# An antibody Fv against a MerR family regulator

The starting design is an antibody Fv that sits across a helical face and the adjoining strands and loop of a MerR family DNA-binding transcriptional regulator from Cyanophyceae. The target sequence may be only one domain of that protein.

Target: MLLQEKTKQIGTVASLSGVPIKTIRYYEELGLLKASGRTEGGFRLFESDVLSRLHFIKRSQSLGLSLLEIKEFLDVHDQGDLPCEHIKVKLYHVREITYD

Starting design: VH: EVQLVESGGGLVQPGGSLRLSCAASGFDEGDYYDHWVRQAPGKGLEWVASIDTFDGVTYYADSVKGRFTISADTSKNTAYLQMNSLRAEDTAVYYCARPDDSIVDGEVLMAYWGQGTLVTVSS VL: DIQMTQSPSSLSASVGDRVTITCRASQSISDDLAWYQQKPGKAPKLLIYSASGLRSGVPSRFSGSRSGTDFTLTISSLQPEDFATYYCQQYYSTPRTFGQGTKVEIK

This is the structural model for those sequences.
Amino acid sequence: MLLQEKTKQIGTVASLSGVPIKTIRYYEELGLLKASGRTEGGFRLFESDVLSRLHFIKRSQSLGLSLLEIKEFLDVHDQGDLPCEHIKVKLYHVREITYD
Amino acid sequence: EVQLVESGGGLVQPGGSLRLSCAASGFDEGDYYDHWVRQAPGKGLEWVASIDTFDGVTYYADSVKGRFTISADTSKNTAYLQMNSLRAEDTAVYYCARPDDSIVDGEVLMAYWGQGTLVTVSS
Amino acid sequence: DIQMTQSPSSLSASVGDRVTITCRASQSISDDLAWYQQKPGKAPKLLIYSASGLRSGVPSRFSGSRSGTDFTLTISSLQPEDFATYYCQQYYSTPRTFGQGTKVEIK
């Protein structure tokens, strides 16, 4: 799993992460991921840290967060900030709804 | 049952214009590379243009740059090829093509094809 | 631009024969090569992607391989329905380019 090169095409990202290409494109559309460039053939390229980011997204979904909530979290985290109380409260409420 | 259907072909004089459409149906929601490929009568395949509908990035063969414009309307699942300043050598069957998301590293592959629309440029 | 040179331009073979078509790229294209089958009056059909990947639903008698810039499509036992023209195509860079095609005729 960790035979990673510097940049990866979307198909390679899907294969290594186990996340379908269409799901990766959807996350990209929502702003959860960003391609770093394109090959000469037009393939979108991602930096290798995209694998860690996908893992976080999938783990957060399994804990009951919506993709919008995950985006808010990632936006704060990407800036080096701490999540606000509003986000923390949503995390607790989402867990409670999921188990009821 | 995915399907691509081209339309808009016909007979046109040199210097004229045509707009081709490629209507997609049955595909999962999302963005795709859409391609146009042409085949002159009795000849091989020639790539014409591509668009990534995610961000609108376009690519053109040198033989059509400045004369043809590829575009897409994702709300209609339709790609277009605007062909201006047509020449006799543009006479061909025009196919549209689209990738299959199940193919790894296949983002730009021409996995699904329409049946083609004939463009004849003749005086 | 990357040129794709196919050989032979045409061939005739009998049902059951092993058929080999080659395609040479003018420069390295990694494994970014596809093979298509086109029957008269029909659109091309993708057979092989990434030099050797078999498209779902394509019979296992079709296979692809790569040696450097040389790529091979093999039909292990030719069937009557394999009468067609075959094209290779590189998708490593733009412009995307096809080989000139190989017409396979059944004796």

All structures and binding outcomes here are computed, and none has been tested by experiment. Heavy- and light-chain residues carry the prefixes H: and L:, while target residues have none. Numbering is sequential along each chain and follows no antibody scheme.

The heavy chain presents a largely acidic surface to a basic patch on the target. CDR-H1 meets the helix bearing K22 and R25, and CDR-H2 meets the strand residues R38 and R44. CDR-H3 reaches from K22 to the helix bearing I10, G11 and T12, and also covers F43. The light chain uses CDR-L3 to hold the E40–G41 loop, mostly through hydrogen bonds to its backbone.

Each mutant carries one edit and is compared with the incumbent, the best design up to that point.

## L:Y92F

L:Y92F leaves predicted affinity about the same. This CDR-L3 residue hydrogen bonds to G41 backbone to backbone, and phenylalanine keeps that bond, which suggests the tyrosine hydroxyl is dispensable. Elsewhere, H:D52 loses its close packing with R38, with no evident net cost. The starting design remains the incumbent.

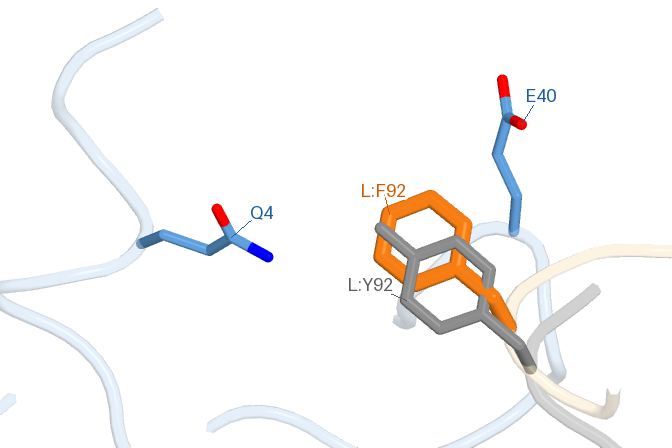
L:Y92F is shown with Q4 and E40, with the old side chain gray, the new one orange and the target's residues blue. Here and below, any dashes link polar atoms that lie close in one sampled model; the text counts only contacts that most of the models share.

## H:D101Y

With H:D101Y, predicted affinity is higher. The CDR-H3 aspartate forms a salt bridge with K22. Tyrosine gives that up, lies against I21 and R25, and hydrogen bonds to R25, while H:D28 picks up a salt bridge with K22.

The ring probably helps by covering nonpolar helix surface that aspartate cannot, with the lysine still paired. The gain comes even though H:D52 loses its salt bridge with R44 and H:D105 loses its hydrogen bonds to T12. This mutant becomes the incumbent.

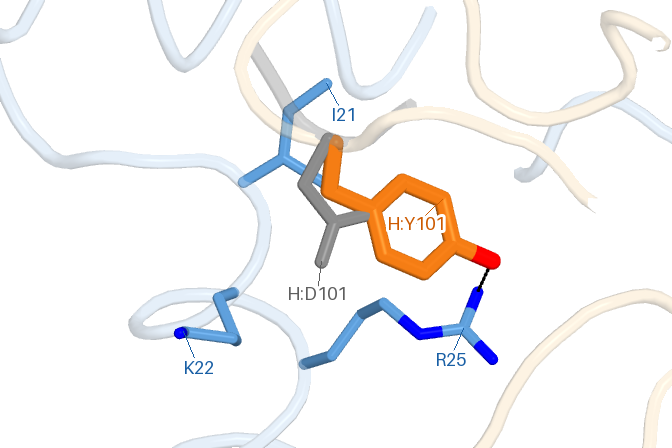
H:D101Y is shown with the target's I21, K22 and R25.

## H:E107D

H:E107D is predicted to diminish binding sharply. The CDR-H3 glutamate touches I10 and F43, forms salt bridges with R25 and R44, and hydrogen bonds to the R44 backbone. The mutant cannot be placed reliably on the target, so its contacts are unknown. Aspartate has the same charge but is one methylene shorter, which suggests that this site depends on reach. Glutamate stays.

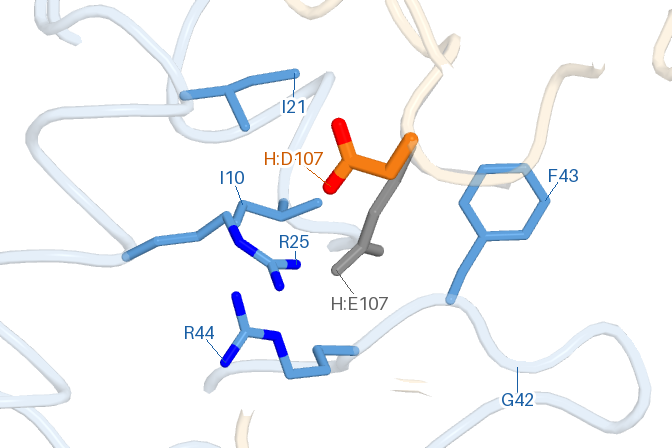
H:E107D, laid onto the earlier design's pose, appears with I10, I21, R25, G42, F43 and R44.

## H:Y32D

Predicted affinity is lower with H:Y32D. In the incumbent, this CDR-H1 tyrosine only grazes R25, and aspartate does the same without forming a salt bridge. The contacts do not explain the loss, though the ring may help shape the loop. The edit is dropped.

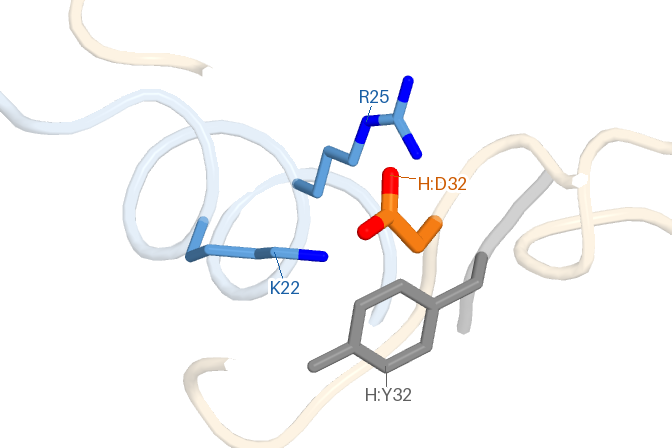
H:Y32D is drawn beside the target's K22 and R25.

## H:F54E

H:F54E makes no clear difference to predicted binding. The CDR-H2 phenylalanine rests against E28, E29 and R44, a patch of mixed charge. Glutamate forms a salt bridge with R44 but also brings its negative charge close to E28. Elsewhere, H:D52 regains its salt bridge with R44 and H:Y101 touches K22. The new attractions may be offset by repulsion and the loss of the ring's contacts. The incumbent is unchanged.

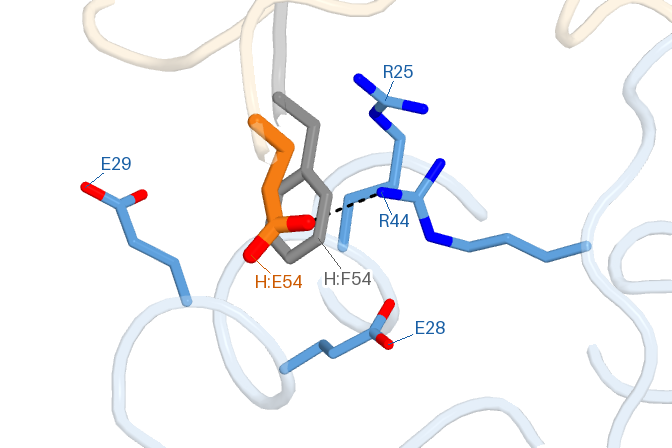
H:F54E appears with the target's R25, E28, E29 and R44.

## H:Y59L

For H:Y59L, predicted affinity is much lower. This CDR-H2 tyrosine makes only glancing contact with R38 and G42, yet the leucine mutant has no dependable modelled position on the target. So little direct contact cannot account for the loss, and the tyrosine may instead support neighbouring binder residues. It is retained.

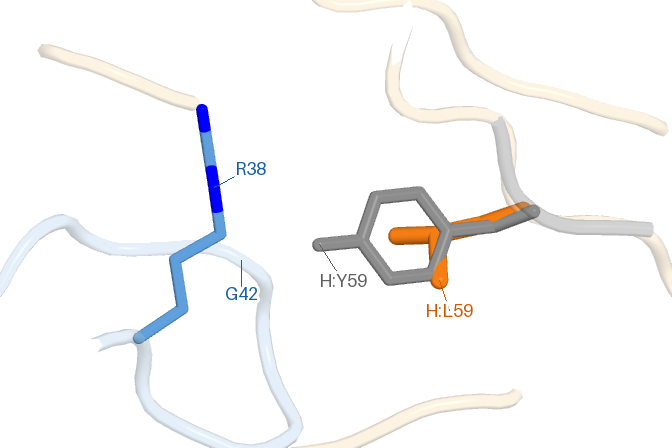
H:Y59L is shown near the target's R38 and G42.

## H:D52Q

H:D52Q is predicted to diminish binding severely. In the incumbent, this CDR-H2 aspartate lies against R38 and forms salt bridges with both R25 and R38. With glutamine, the arrangement of the complex becomes uncertain. A compact negative charge probably suits this cluster of arginines, although the edit changes charge and length together and does not separate their effects. Aspartate stays.

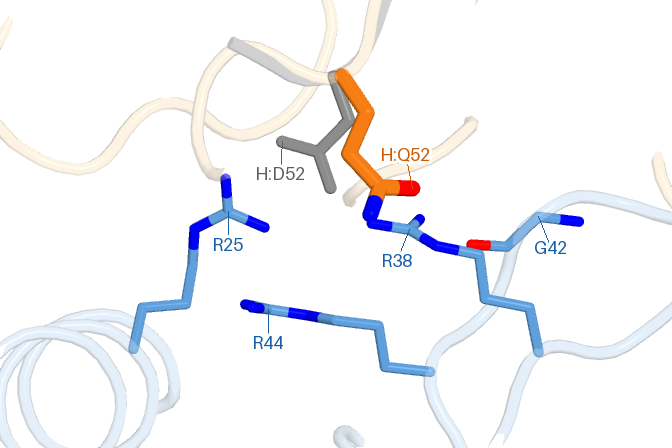
H:D52Q, overlaid on the earlier design's pose, is drawn with R25, R38, G42 and R44.

## H:Y59T

H:Y59T lowers predicted affinity. Where tyrosine brushes R38 and G42, threonine makes no consistent contact with the target, and H:Y33 loses its hydrogen bond to the G42 backbone. The predicted loss is milder than with leucine. Since neither a nonpolar nor a small polar side chain replaces it, the tyrosine may be needed as a bulky support, perhaps for H:Y33. The incumbent stands.

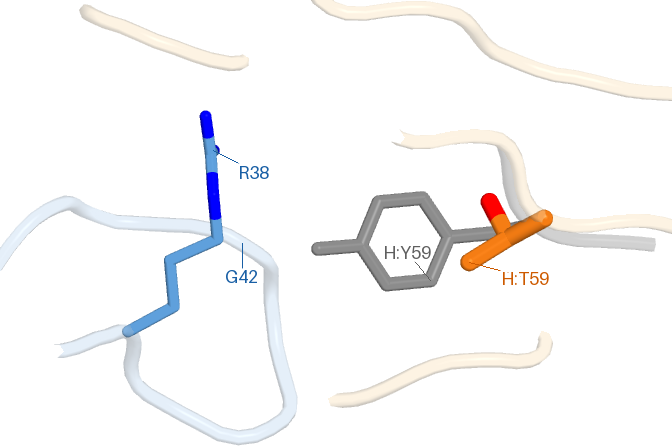
H:Y59T is drawn with the target's R38 and G42.

## L:T94K

L:T94K is predicted to diminish binding. This CDR-L3 threonine hydrogen bonds to the E40 backbone through both its own backbone and its side chain. Lysine loses that hold and bonds to the G41 backbone instead, forming no salt bridge with E40 despite the opposite charge.

H:D52 regains its salt bridge with R44 and H:Y101 touches K22, but these do not compensate. The short hydroxyl-bearing side chain seems the better fit for this loop, and it is kept.

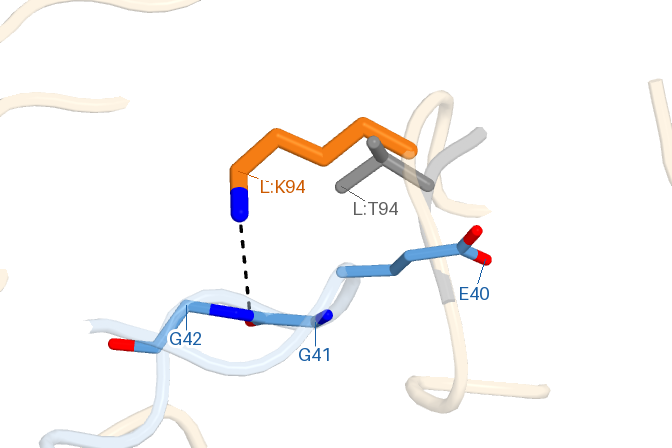
L:T94K appears beside the target's E40, G41 and G42.

## H:V104K

Predicted affinity holds roughly steady with H:V104K. The CDR-H3 valine sits against G11, whereas the longer lysine contacts S15 on the same helix. H:D28 also loses its salt bridge with K22. The position appears tolerant, with one modest contact exchanged for another, and the incumbent keeps its valine.

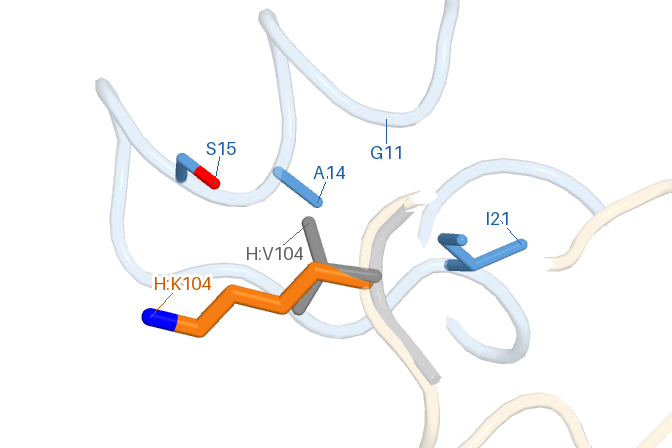
H:V104K is shown with the target's G11, A14, S15 and I21.

## H:D105Y

H:D105Y is predicted to boost binding greatly. This CDR-H3 aspartate hydrogen bonds to T12 in the starting design, but in the incumbent it only skims G11, T12 and F43. Tyrosine settles against G11 and T12, and H:D52 recovers its salt bridge with R44.

Glycine has no side chain, so it leaves a flat stretch of helix that a ring can cover. That fit, together with removing a charge that has no partner, probably explains the gain. The recovered salt bridge is a less likely cause, since it also appears in mutants that do not improve. The new incumbent carries H:D101Y and H:D105Y.

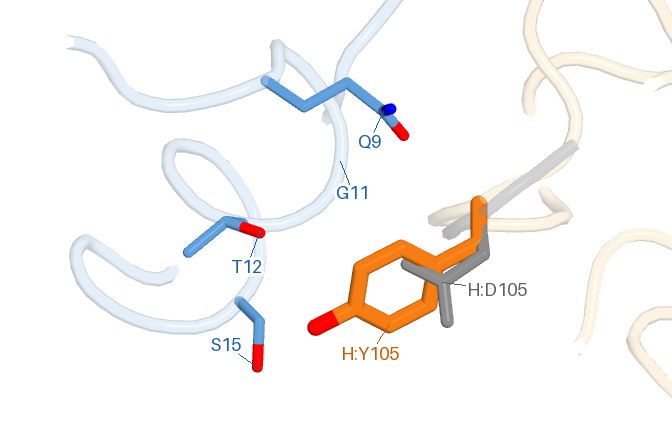
H:D105Y is drawn with the target's Q9, G11, T12 and S15.

## H:V108T

With H:V108T, predicted affinity falls steeply. Valine and threonine are nearly the same shape, and both lie against G42 and F43 from CDR-H3, so the contacts alone do not explain the result. The edit swaps a methyl for a hydroxyl, and burying that polar group beside F43 without a partner is a plausible cost. Valine stays.

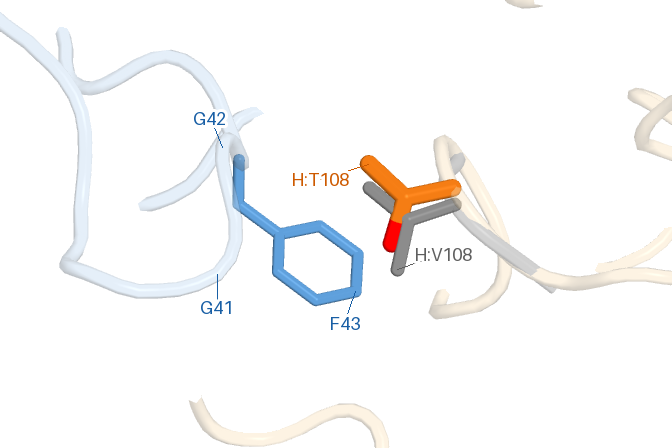
H:V108T appears with the target's G41, G42 and F43.

## L:R96L

Predicted affinity is far lower for L:R96L. The CDR-L3 arginine hydrogen bonds to the G41 backbone, which a leucine side chain cannot do, and the mutant yields no trustworthy model of the complex. The arginine probably helps anchor the target's loop, and may also organize the binder's own loops. The edit is not adopted.

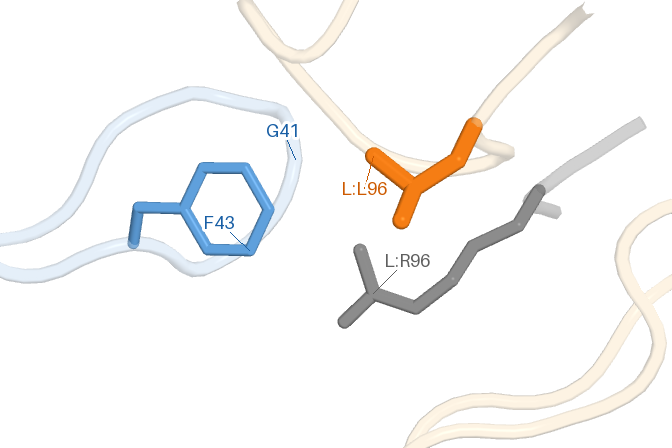
L:R96L is shown beside the target's G41 and F43.

## H:Y32L

H:Y32L brings a large drop in predicted affinity. The CDR-H1 tyrosine lightly touches K22 and R25, while leucine keeps only faint contact with R25. A new salt bridge between H:D31 and R25 does not rescue the mutant. These small shifts hardly explain the loss, but the results with both aspartate and leucine fit a structural role for the tyrosine. The incumbent keeps it.

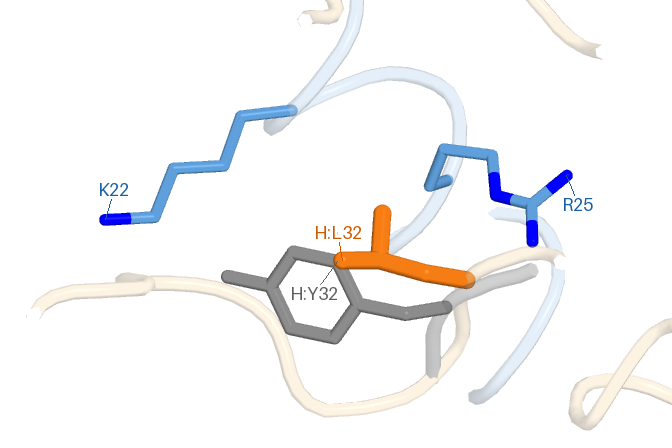
H:Y32L is drawn with the target's K22 and R25.

## H:F54Q

H:F54Q is predicted to boost binding. In place of phenylalanine's contacts with E28, E29 and R44, glutamine lies against E29 and hydrogen bonds to R44. A neutral amide can engage the arginine without repelling the nearby glutamates, which may be why it helps where H:F54E makes no difference. That comparison is imperfect, because the two edits are made on different incumbents. This mutant becomes the incumbent.

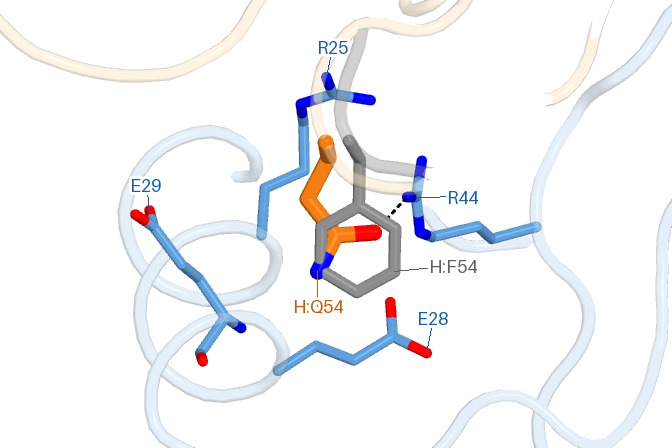
H:F54Q appears with the target's R25, E28, E29 and R44.

## The resulting design

The best design overall combines H:F54Q, H:D101Y and H:D105Y with the original light chain. Its predicted affinity is much higher than the starting design's, and its interface is modelled with confidence.

Final design: VH: EVQLVESGGGLVQPGGSLRLSCAASGFDEGDYYDHWVRQAPGKGLEWVASIDTQDGVTYYADSVKGRFTISADTSKNTAYLQMNSLRAEDTAVYYCARPDYSIVYGEVLMAYWGQGTLVTVSS VL: DIQMTQSPSSLSASVGDRVTITCRASQSISDDLAWYQQKPGKAPKLLIYSASGLRSGVPSRFSGSRSGTDFTLTISSLQPEDFATYYCQQYYSTPRTFGQGTKVEIK

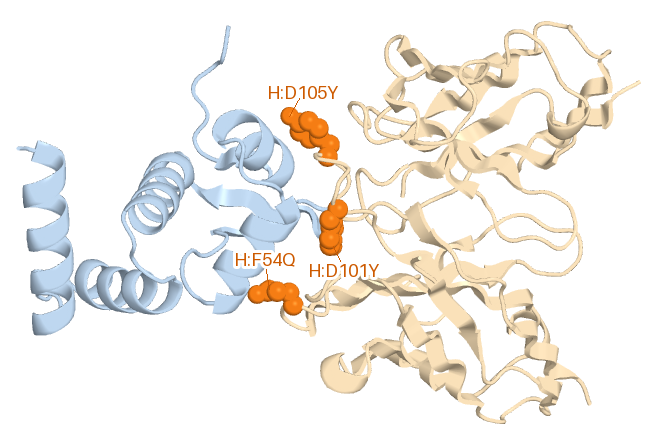
The whole final complex is shown with the target pale blue, the binder pale orange and the side chains that differ from the start as orange spheres.

## What this target wants from a binder

The predictions favor an acidic core facing R25, R38 and R44, with glutamate's reach at H:107 and a compact aspartate at H:52. Around that core, they favor tyrosines over aspartates on the helices, at H:101 against I21 and R25 and at H:105 against G11 and T12. F43 is best met by a nonpolar side chain such as H:V108, and the mixed charges of E28, E29 and R44 by a neutral polar one such as H:Q54. The E40–G41 loop suits hydrogen bonds to its backbone from L:T94 and L:R96.

The predictions argue against shortening H:E107, replacing H:D52 with glutamine, or putting a hydroxyl at H:108. They also favor keeping H:Y32 and H:Y59, although both make little contact with the target. L:92 and H:104 each tolerate the one substitution tried. Adding a charge merely because its opposite lies nearby brings no predicted gain at H:32, H:54 or L:94.